Scientist: The target is the bacterial UPF0225 protein ETU37_19980, with this sequence: MGEPCPCGSGGPYVACCDPLHDGGAAATAEALMRSRYAAYALDRTDYVFRTWHPRTRPDDLTSAPMTWLGLDVLRTEDGGPDDDTGVVEFVARYQGPRGVERVHEVSRFERRAGRWVYVDGVVS

The starting minibinder is: GKAMKEFAKKWDEAVAKARKISKEAQAEVKKLEKKGASQKAINKVKRGGVSYANLLIKYYAQIYQ

In silico complex, binder last:
């Protein structure tokens, strides 16, 4: 009965990112990053907004009918349950007009009051 | 088709704009960091261009408007 989680973890959404989208705290920066990718894929702009560090968050967030096709996490640096900062490098894929296109980003995360949030990233 | 060609051109323009703004913001952050600017000044630049995905979504949405 469970649809696969869009984040590519291999588990069903209801046992992966759904609890985080419903208010649970991600245990690691990678879990937060995967949950944010899933939120983009499911057009959950509210989740993207509330998991963005307020000092770096854009004033407006927008939704659009993009089709996200997959996520590969390439590496992490720190971001564990006992850390306060973390880095996740990933490739996300989406449908372009001529085929699959990709975003390759190195993203930074911080723990604020016990909860991981996205800070910023560098795209290559 | 002609419709797909036109959409692909607008898509390429949106991608180029998102990349340009993101790269300019990254460069400005590095410049501000090198001169010791306050974190408040750096964060203002980041709010404008720190997320390529958000910029891409923004300009992609404009193709349909």
């Amino acid at each position: 009965m469970g649809e696969p989680c869009p984040c590519g973890s291999g588990g069903p959404y209801v046992a992966c990112c759904d609890p985080l989208h419903d208010g649970g705290a991600a245990a690691t920066a990678e879990a937060l990053m995967r949950s944010r990718y899933a939120a983009y894929a499911l057009d959950r702009t509210d989740y993207v907004f509330r998991t963005w560090h307020p000092r770096t968050r854009p004033d407006d967030l927008t939704s659009a009918p993009m089709t996200w096709l997959g996520l590969d996490v390439l590496r992490t640096e720190d971001g564990g349950p006992d850390d306060d900062t973390g880095v996740v490098e990933f490739v996300a894929r989406y449908q372009g007009p001529r085929g699959v296109e990709r975003v390759h980003e190195v993203s930074r995360f911080e723990r604020r009051a016990g909860r991981w949030v996205y800070v910023d990233g560098v795209v290559s | 088709g002609k419709a797909m060609k036109e959409f692909a051109k607008k898509w390429d323009e949106a991608v180029a704009k998102a990349r340009k703004i993101s790269k300019e913001a990254q460069a400005e952050v590095k410049k501000l960091e090198k001169k010791g600017a306050s974190q408040k000044a750096i964060n203002k630049v980041k709010r404008g261009g720190v997320s390529y995905a958000n910029l891409l979504i923004k300009y992609y949405a404009q193709i349909y408007q």

All structures and binding effects here are model predictions, so experiments might show something different.

Does S51N in the binder reduce its predicted affinity for the target?

Colleague: No, predicted affinity stays about the same. S51 lies in the loop between the binder's second and third helices, against target W52. Asparagine keeps that contact and adds a hydrogen bond to target Y118, but the bond brings no clear benefit here. The starting design remains the incumbent, the best so far.

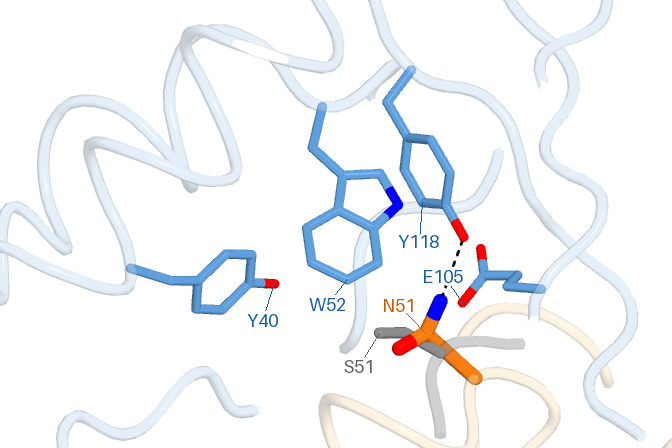
S51N beside target Y40, W52, E105 and Y118, with the old side chain gray, the new one orange and target residues blue. Only one of the repeated predictions is pictured each time, with dashes for its possible hydrogen bonds; some don't hold up in repeat predictions, and the text doesn't count them.

Scientist: Is the R47W design expected to bind less well than the incumbent?

Colleague: No, comparable binding is predicted. R47, in helix 2, lies along target R55, T56 and R57 and hydrogen-bonds to the R55 backbone. With tryptophan the binder shifts, and the ring meets target V87, V106, S107, R108 and G121 instead. One set of contacts seems to be traded for another of similar worth, and R47 stays.

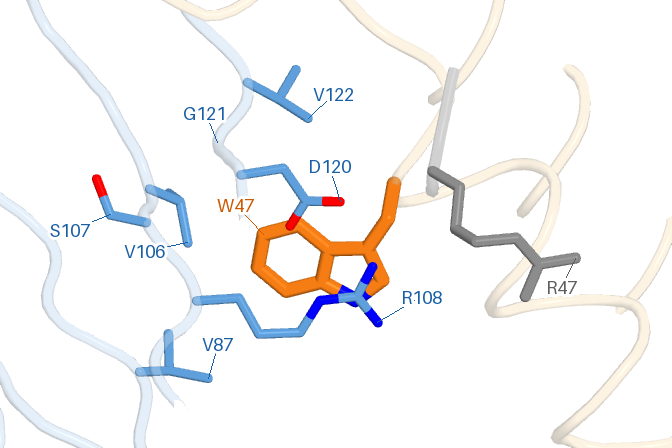
R47W near target V87, V106, S107, R108 and G121, with the old binder overlaid on the new pose.

Scientist: Would you expect A8W to destabilise the complex?

Colleague: No, its predicted stability hardly changes. A8, in helix 1, touches target P97, while tryptophan also reaches target M66, Y94 and G96. However, the binder repositions, and its own W11 loses target G96 and P97. The new ring may simply take over surface that was already covered. Alanine is retained.

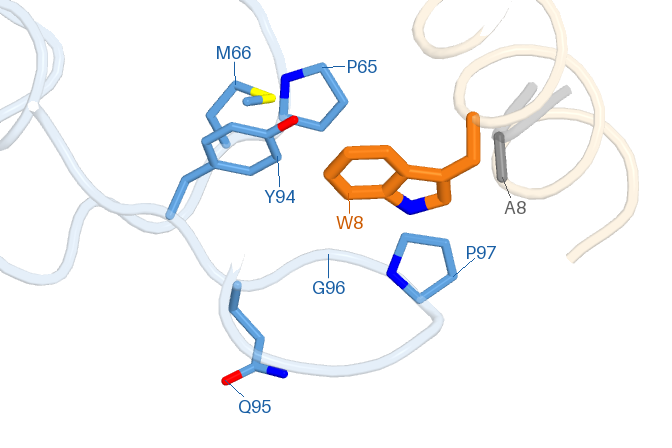
A8W near target M66, Y94, G96 and P97, with the old binder overlaid on the new pose.

Scientist: Does S51I weaken or strengthen the binder's modelled grip?

Colleague: It greatly weakens the predicted grip. Serine rests against target W52, but with isoleucine no reliable bound arrangement emerges, so there are no new contacts to interpret. Since asparagine is tolerated, the trouble is probably isoleucine's branching near the backbone or its lack of a polar group, more than size alone.

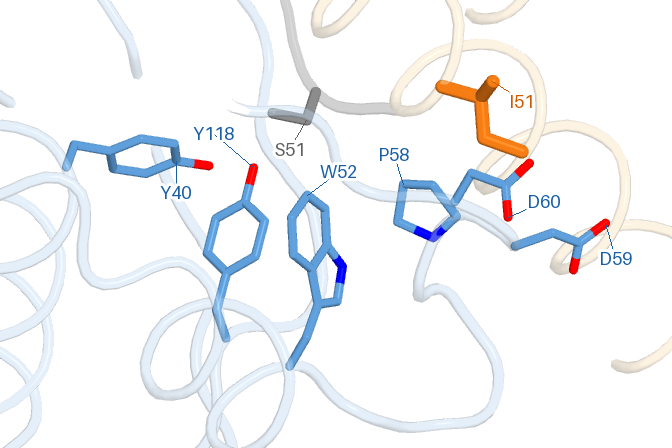
S51I superimposed on the incumbent's pose, near target Y40, W52, P58 and Y118.

Scientist: Does D12P reduce the computed affinity?

Colleague: Yes, predicted affinity falls sharply. D12, in helix 1, forms a salt bridge with target R98, and the proline design cannot be placed on the target with any certainty. Proline removes the charge and also lacks the backbone amide hydrogen a helix uses, so either effect could contribute.

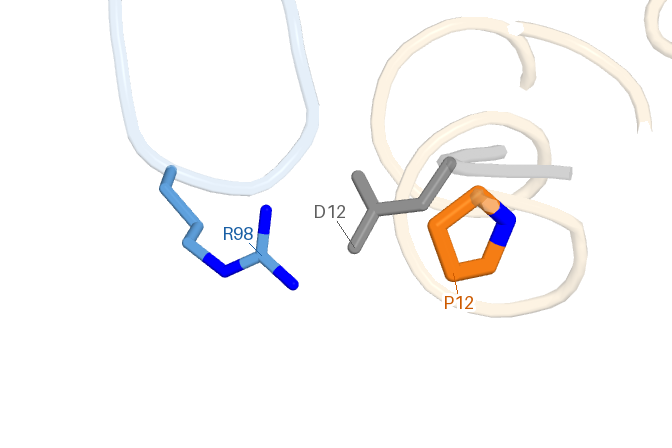
D12P superimposed on the incumbent's pose, beside target R98.

Scientist: Is weaker binding expected from Y60I?

Colleague: No, far better binding is predicted, and this design becomes the incumbent. Y60, in the binder's helix 3, contacts target A64, P65 and M66, and isoleucine keeps A64 and M66. Binder A61 now reaches target A64 too, and binder A8 meets target R98, although binder W11 loses its packing against target E101. A compact aliphatic side chain may let the helix settle better on this nonpolar loop, but the contacts only partly explain so large a gain.

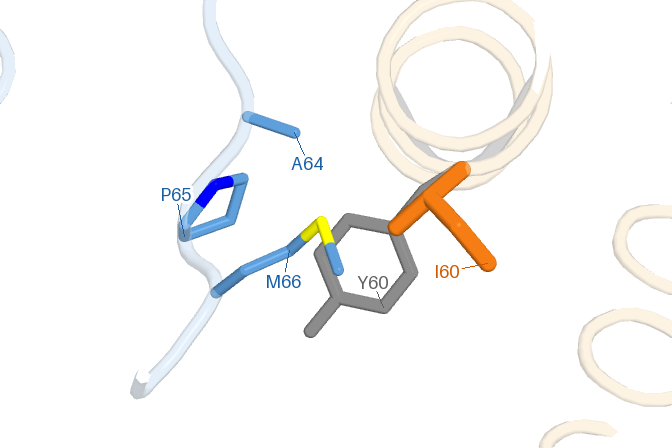
Y60I beside target A64, P65 and M66.

Scientist: With I60 in place, would you expect A8V to destabilise the complex?

Colleague: No, stability is expected to stay about the same. Alanine and valine both touch target P97 and R98 from helix 1, so the extra methyl groups find no new partner. As with tryptophan, more bulk here brings no evident advantage, and A8 stays.

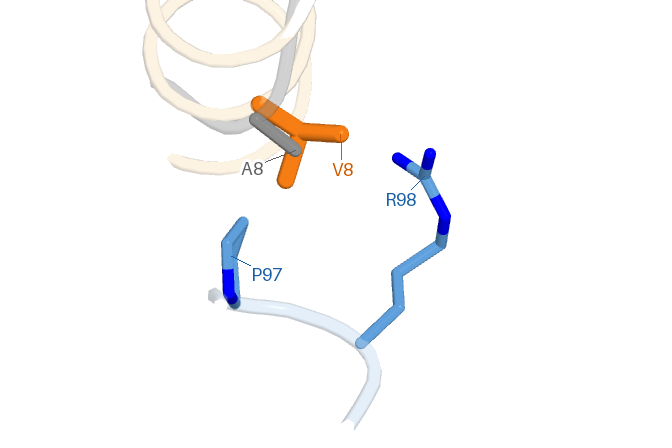
A8V beside target P97 and R98.

Scientist: Is W11N predicted to tighten or loosen the grip?

Colleague: It loosens the modelled grip a great deal. From helix 1, W11 spreads over target Y94, G96 and P97 and hydrogen-bonds to target E101. Asparagine retains only P97, and binder I57 also loses target A64. The indole offers a broad nonpolar face together with a hydrogen-bond donor, a combination that a short amide apparently cannot replace.

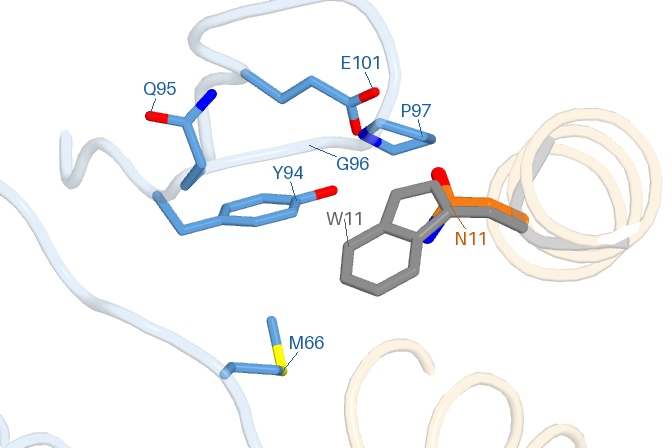
W11N among target Y94, G96, P97 and E101.

Scientist: Does L56Q lower the binder's predicted affinity?

Colleague: Yes, computed affinity is much lower. L56, in helix 3, nestles against target M66 and Y94. Glutamine still touches Y94 and even hydrogen-bonds to it, but loses M66. The new bond probably cannot repay the lost hydrophobic contact and the cost of taking an amide out of water.

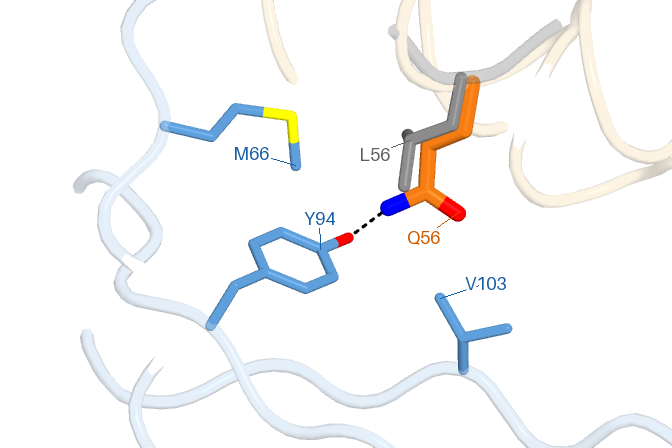
L56Q beside target M66, Y94 and V103.

Scientist: Would the V50Y design be expected to bind less well than the incumbent?

Colleague: No, better binding is predicted, so Y50 joins I60 in the incumbent. V50, in the loop before helix 3, only grazes target D120 and G121, whereas tyrosine rests against D120. Binder N54 also gains a hydrogen bond to target D60 while leaving target W52, and binder I57 loses target M66. The benefit may come from the ring's longer reach, the new bond, or both.

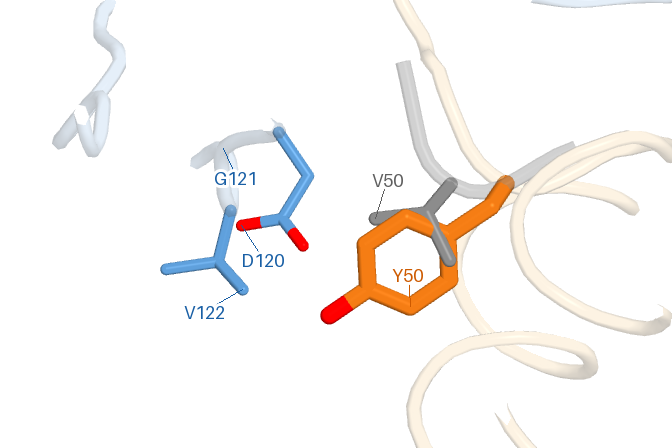
V50Y beside target D120, G121 and V122.

Scientist: Would you expect F7K to make the complex less stable?

Colleague: Yes, it is predicted to be less stable. F7, in helix 1, leans on target P97, while lysine finds no lasting partner. Binder A8 also loses target R98, and binder W11 loses its hydrogen bond to target E101. Aromatic rings pair well with proline, and this pairing may steady the neighbouring part of the helix on the target.

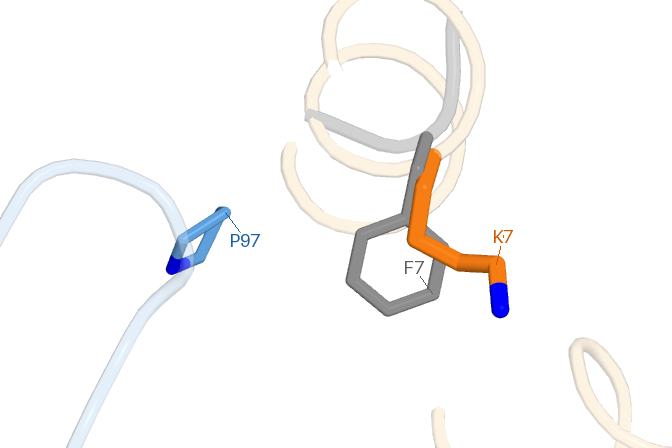
F7K beside target P97.

Scientist: Does R47E weaken or strengthen the modelled hold on the target?

Colleague: It weakens the predicted hold severely. In the incumbent, R47 runs along target R55, T56 and R57, bonds to the R55 backbone, and shares a backbone-to-backbone hydrogen bond with target D59. Glutamate merely brushes R55 and T56, and binder N54 and I57 lose contacts too, despite gains at binder K23 and S51. Tryptophan is tolerated in the starting design, in a shifted pose, so positive charge may not be essential. Glutamate is perhaps too short, and its charge may sit badly near target D59 and D60.

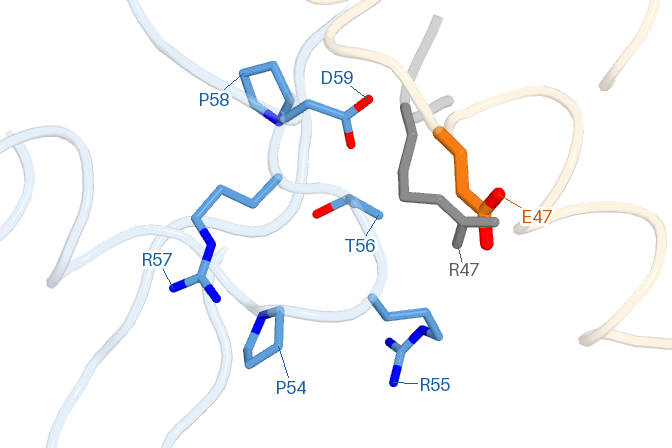
R47E along target R55, T56, R57 and D59.

Scientist: Is A53P expected to reduce affinity for the target?

Colleague: Yes, it reduces predicted affinity. A53, early in helix 3, has no persistent target contact, and proline only skims target Y40 and E105. Binder I57 trades target T62 for M66, while binder N54 and K58 lose their hydrogen bond and salt bridge to target D60. The rigid proline ring plausibly disturbs how the helix presents these neighbours.

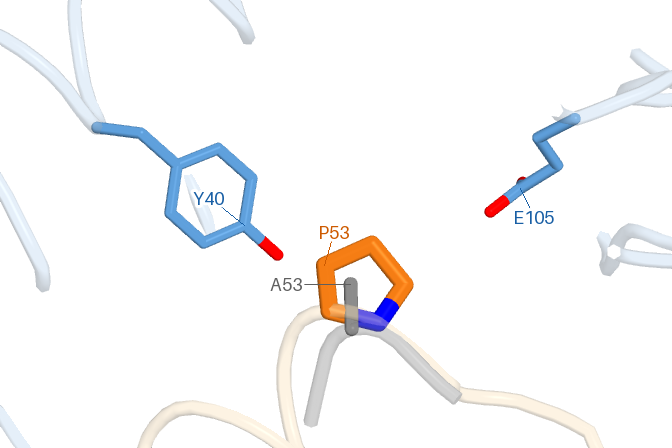
A53P near target Y40 and E105.

Scientist: Would poorer binding be expected with R19Q?

Colleague: Yes, weaker binding is predicted. R19 extends from helix 1 to hydrogen-bond with the backbone of target S124, at the end of that chain. Glutamine makes no sustained contact, and the bond between binder N54 and target D60 also disappears. Glutamine can donate hydrogen bonds, but it presumably lacks the reach or charge needed here.

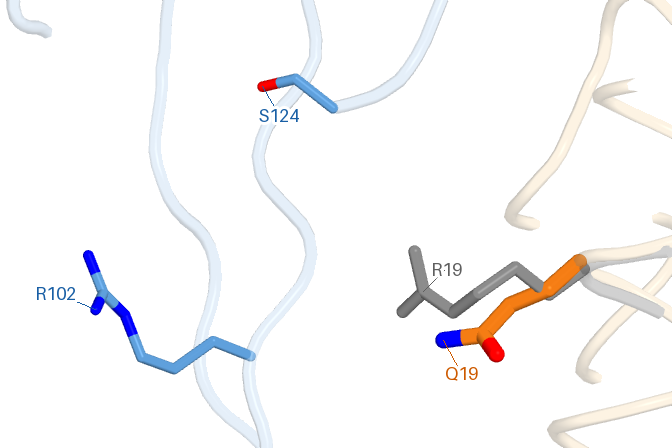
R19Q near target R102 and S124.

Scientist: Would you expect S51N to destabilise the complex now that the binder carries I60 and Y50?

Colleague: No, the complex is predicted to be more stable, and this design becomes the incumbent. As before, asparagine keeps serine's contact with target W52 and adds a hydrogen bond to target Y118. Those same contacts bring no gain in the starting design, so they do not explain the difference. Y50 or I60 may position the loop more favorably. A substitution's value can depend on the rest of the binder.

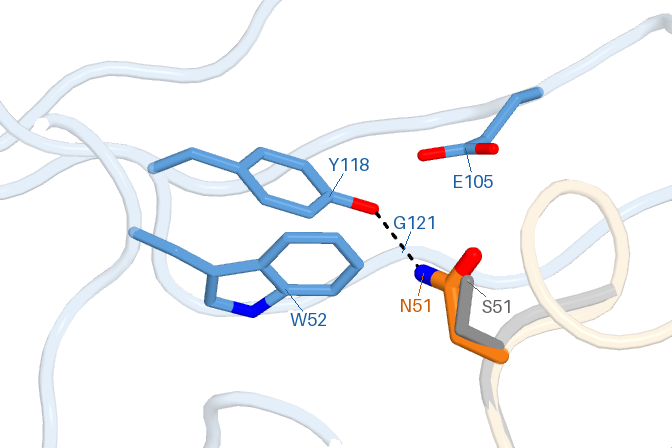
S51N beside target W52, E105, Y118 and G121.

Scientist: Does K5H strengthen or weaken the predicted grip?

Colleague: It weakens the computed grip greatly. K5, in helix 1, makes only glancing contact with target R98, and histidine has no regular partner. Elsewhere, binder W11 loses its hydrogen bond to target E101, and binder Q26 loses target V122. The contacts at position 5 do not account for so large a drop. An indirect effect is possible, since histidine favors helices less than lysine does.

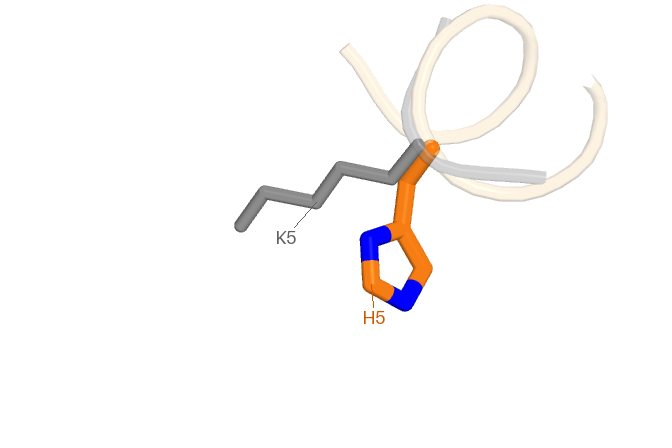
K5H, with no target residue near enough to be drawn.

Scientist: Does K46H reduce the binder's computed affinity?

Colleague: Yes, predicted affinity drops. K46, in helix 2, touches target T56 and forms a salt bridge with target D120, despite the like charge of target R108 nearby. Histidine still touches T56 and D120, but offers a hydrogen bond in place of the bridge. Binder R47 gains a salt bridge to target D59, while binder N54 loses its bond to target D60. A mostly neutral histidine is probably a poorer partner for D120 than lysine.

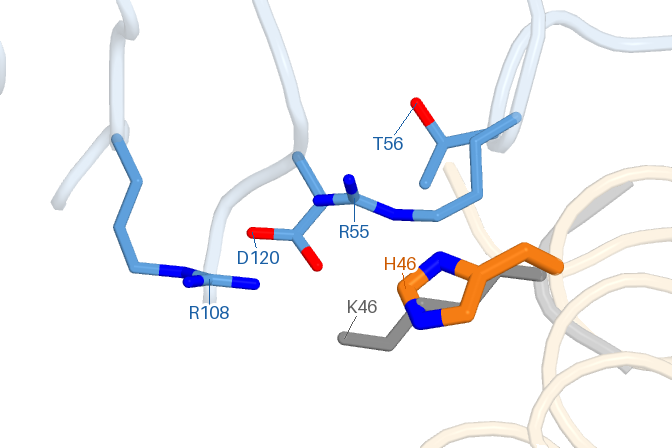
K46H among target R55, T56, R108 and D120.

Scientist: Which design is best overall?

Colleague: The one combining V50Y, S51N and Y60I. It is predicted to bind far better than the starting design, and its interface is modelled with confidence. Its sequence is: GKAMKEFAKKWDEAVAKARKISKEAQAEVKKLEKKGASQKAINKVKRGGYNYANLLIKYIAQIYQ

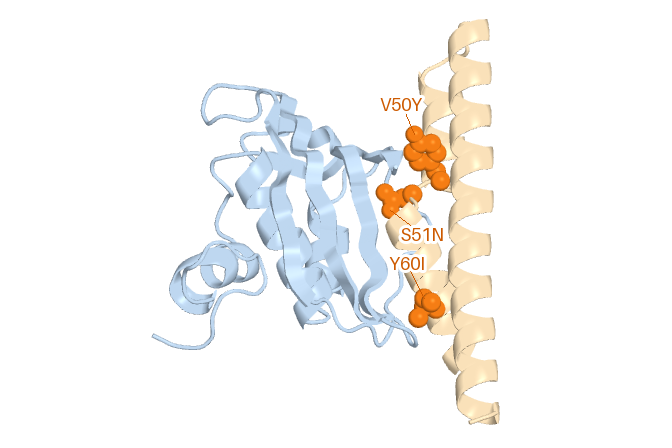
The whole final complex, with the target pale blue, the binder pale orange and the side chains changed by V50Y, S51N and Y60I as orange spheres.

Scientist: What does this target want from a binder?

Colleague: The predictions favor nonpolar coverage of the target's A64 to M66 and Y94 to P97 stretches. On the binder, that means aromatic F7 and W11 against target P97, leucine at 56 against target M66 and Y94, and isoleucine in preference to tyrosine at 60. In the binder's loop, they favor tyrosine at 50 against target D120 and a small polar residue at 51, with asparagine bonding to target Y118 preferred once Y50 and I60 are present.

They also favor long, basic side chains: binder K46 for target D120, and binder R19 and R47 for the target backbone at S124 and R55. Binder D12 pairs with target R98, although a proline substitution cannot isolate the value of that charge.

Extra bulk at binder position 8 offers no predicted gain. The predictions argue against proline at helical positions 12 and 53, polar replacements at 7, 11 and 56, isoleucine at 51, glutamate at 47, glutamine at 19, and histidine at 5 or 46.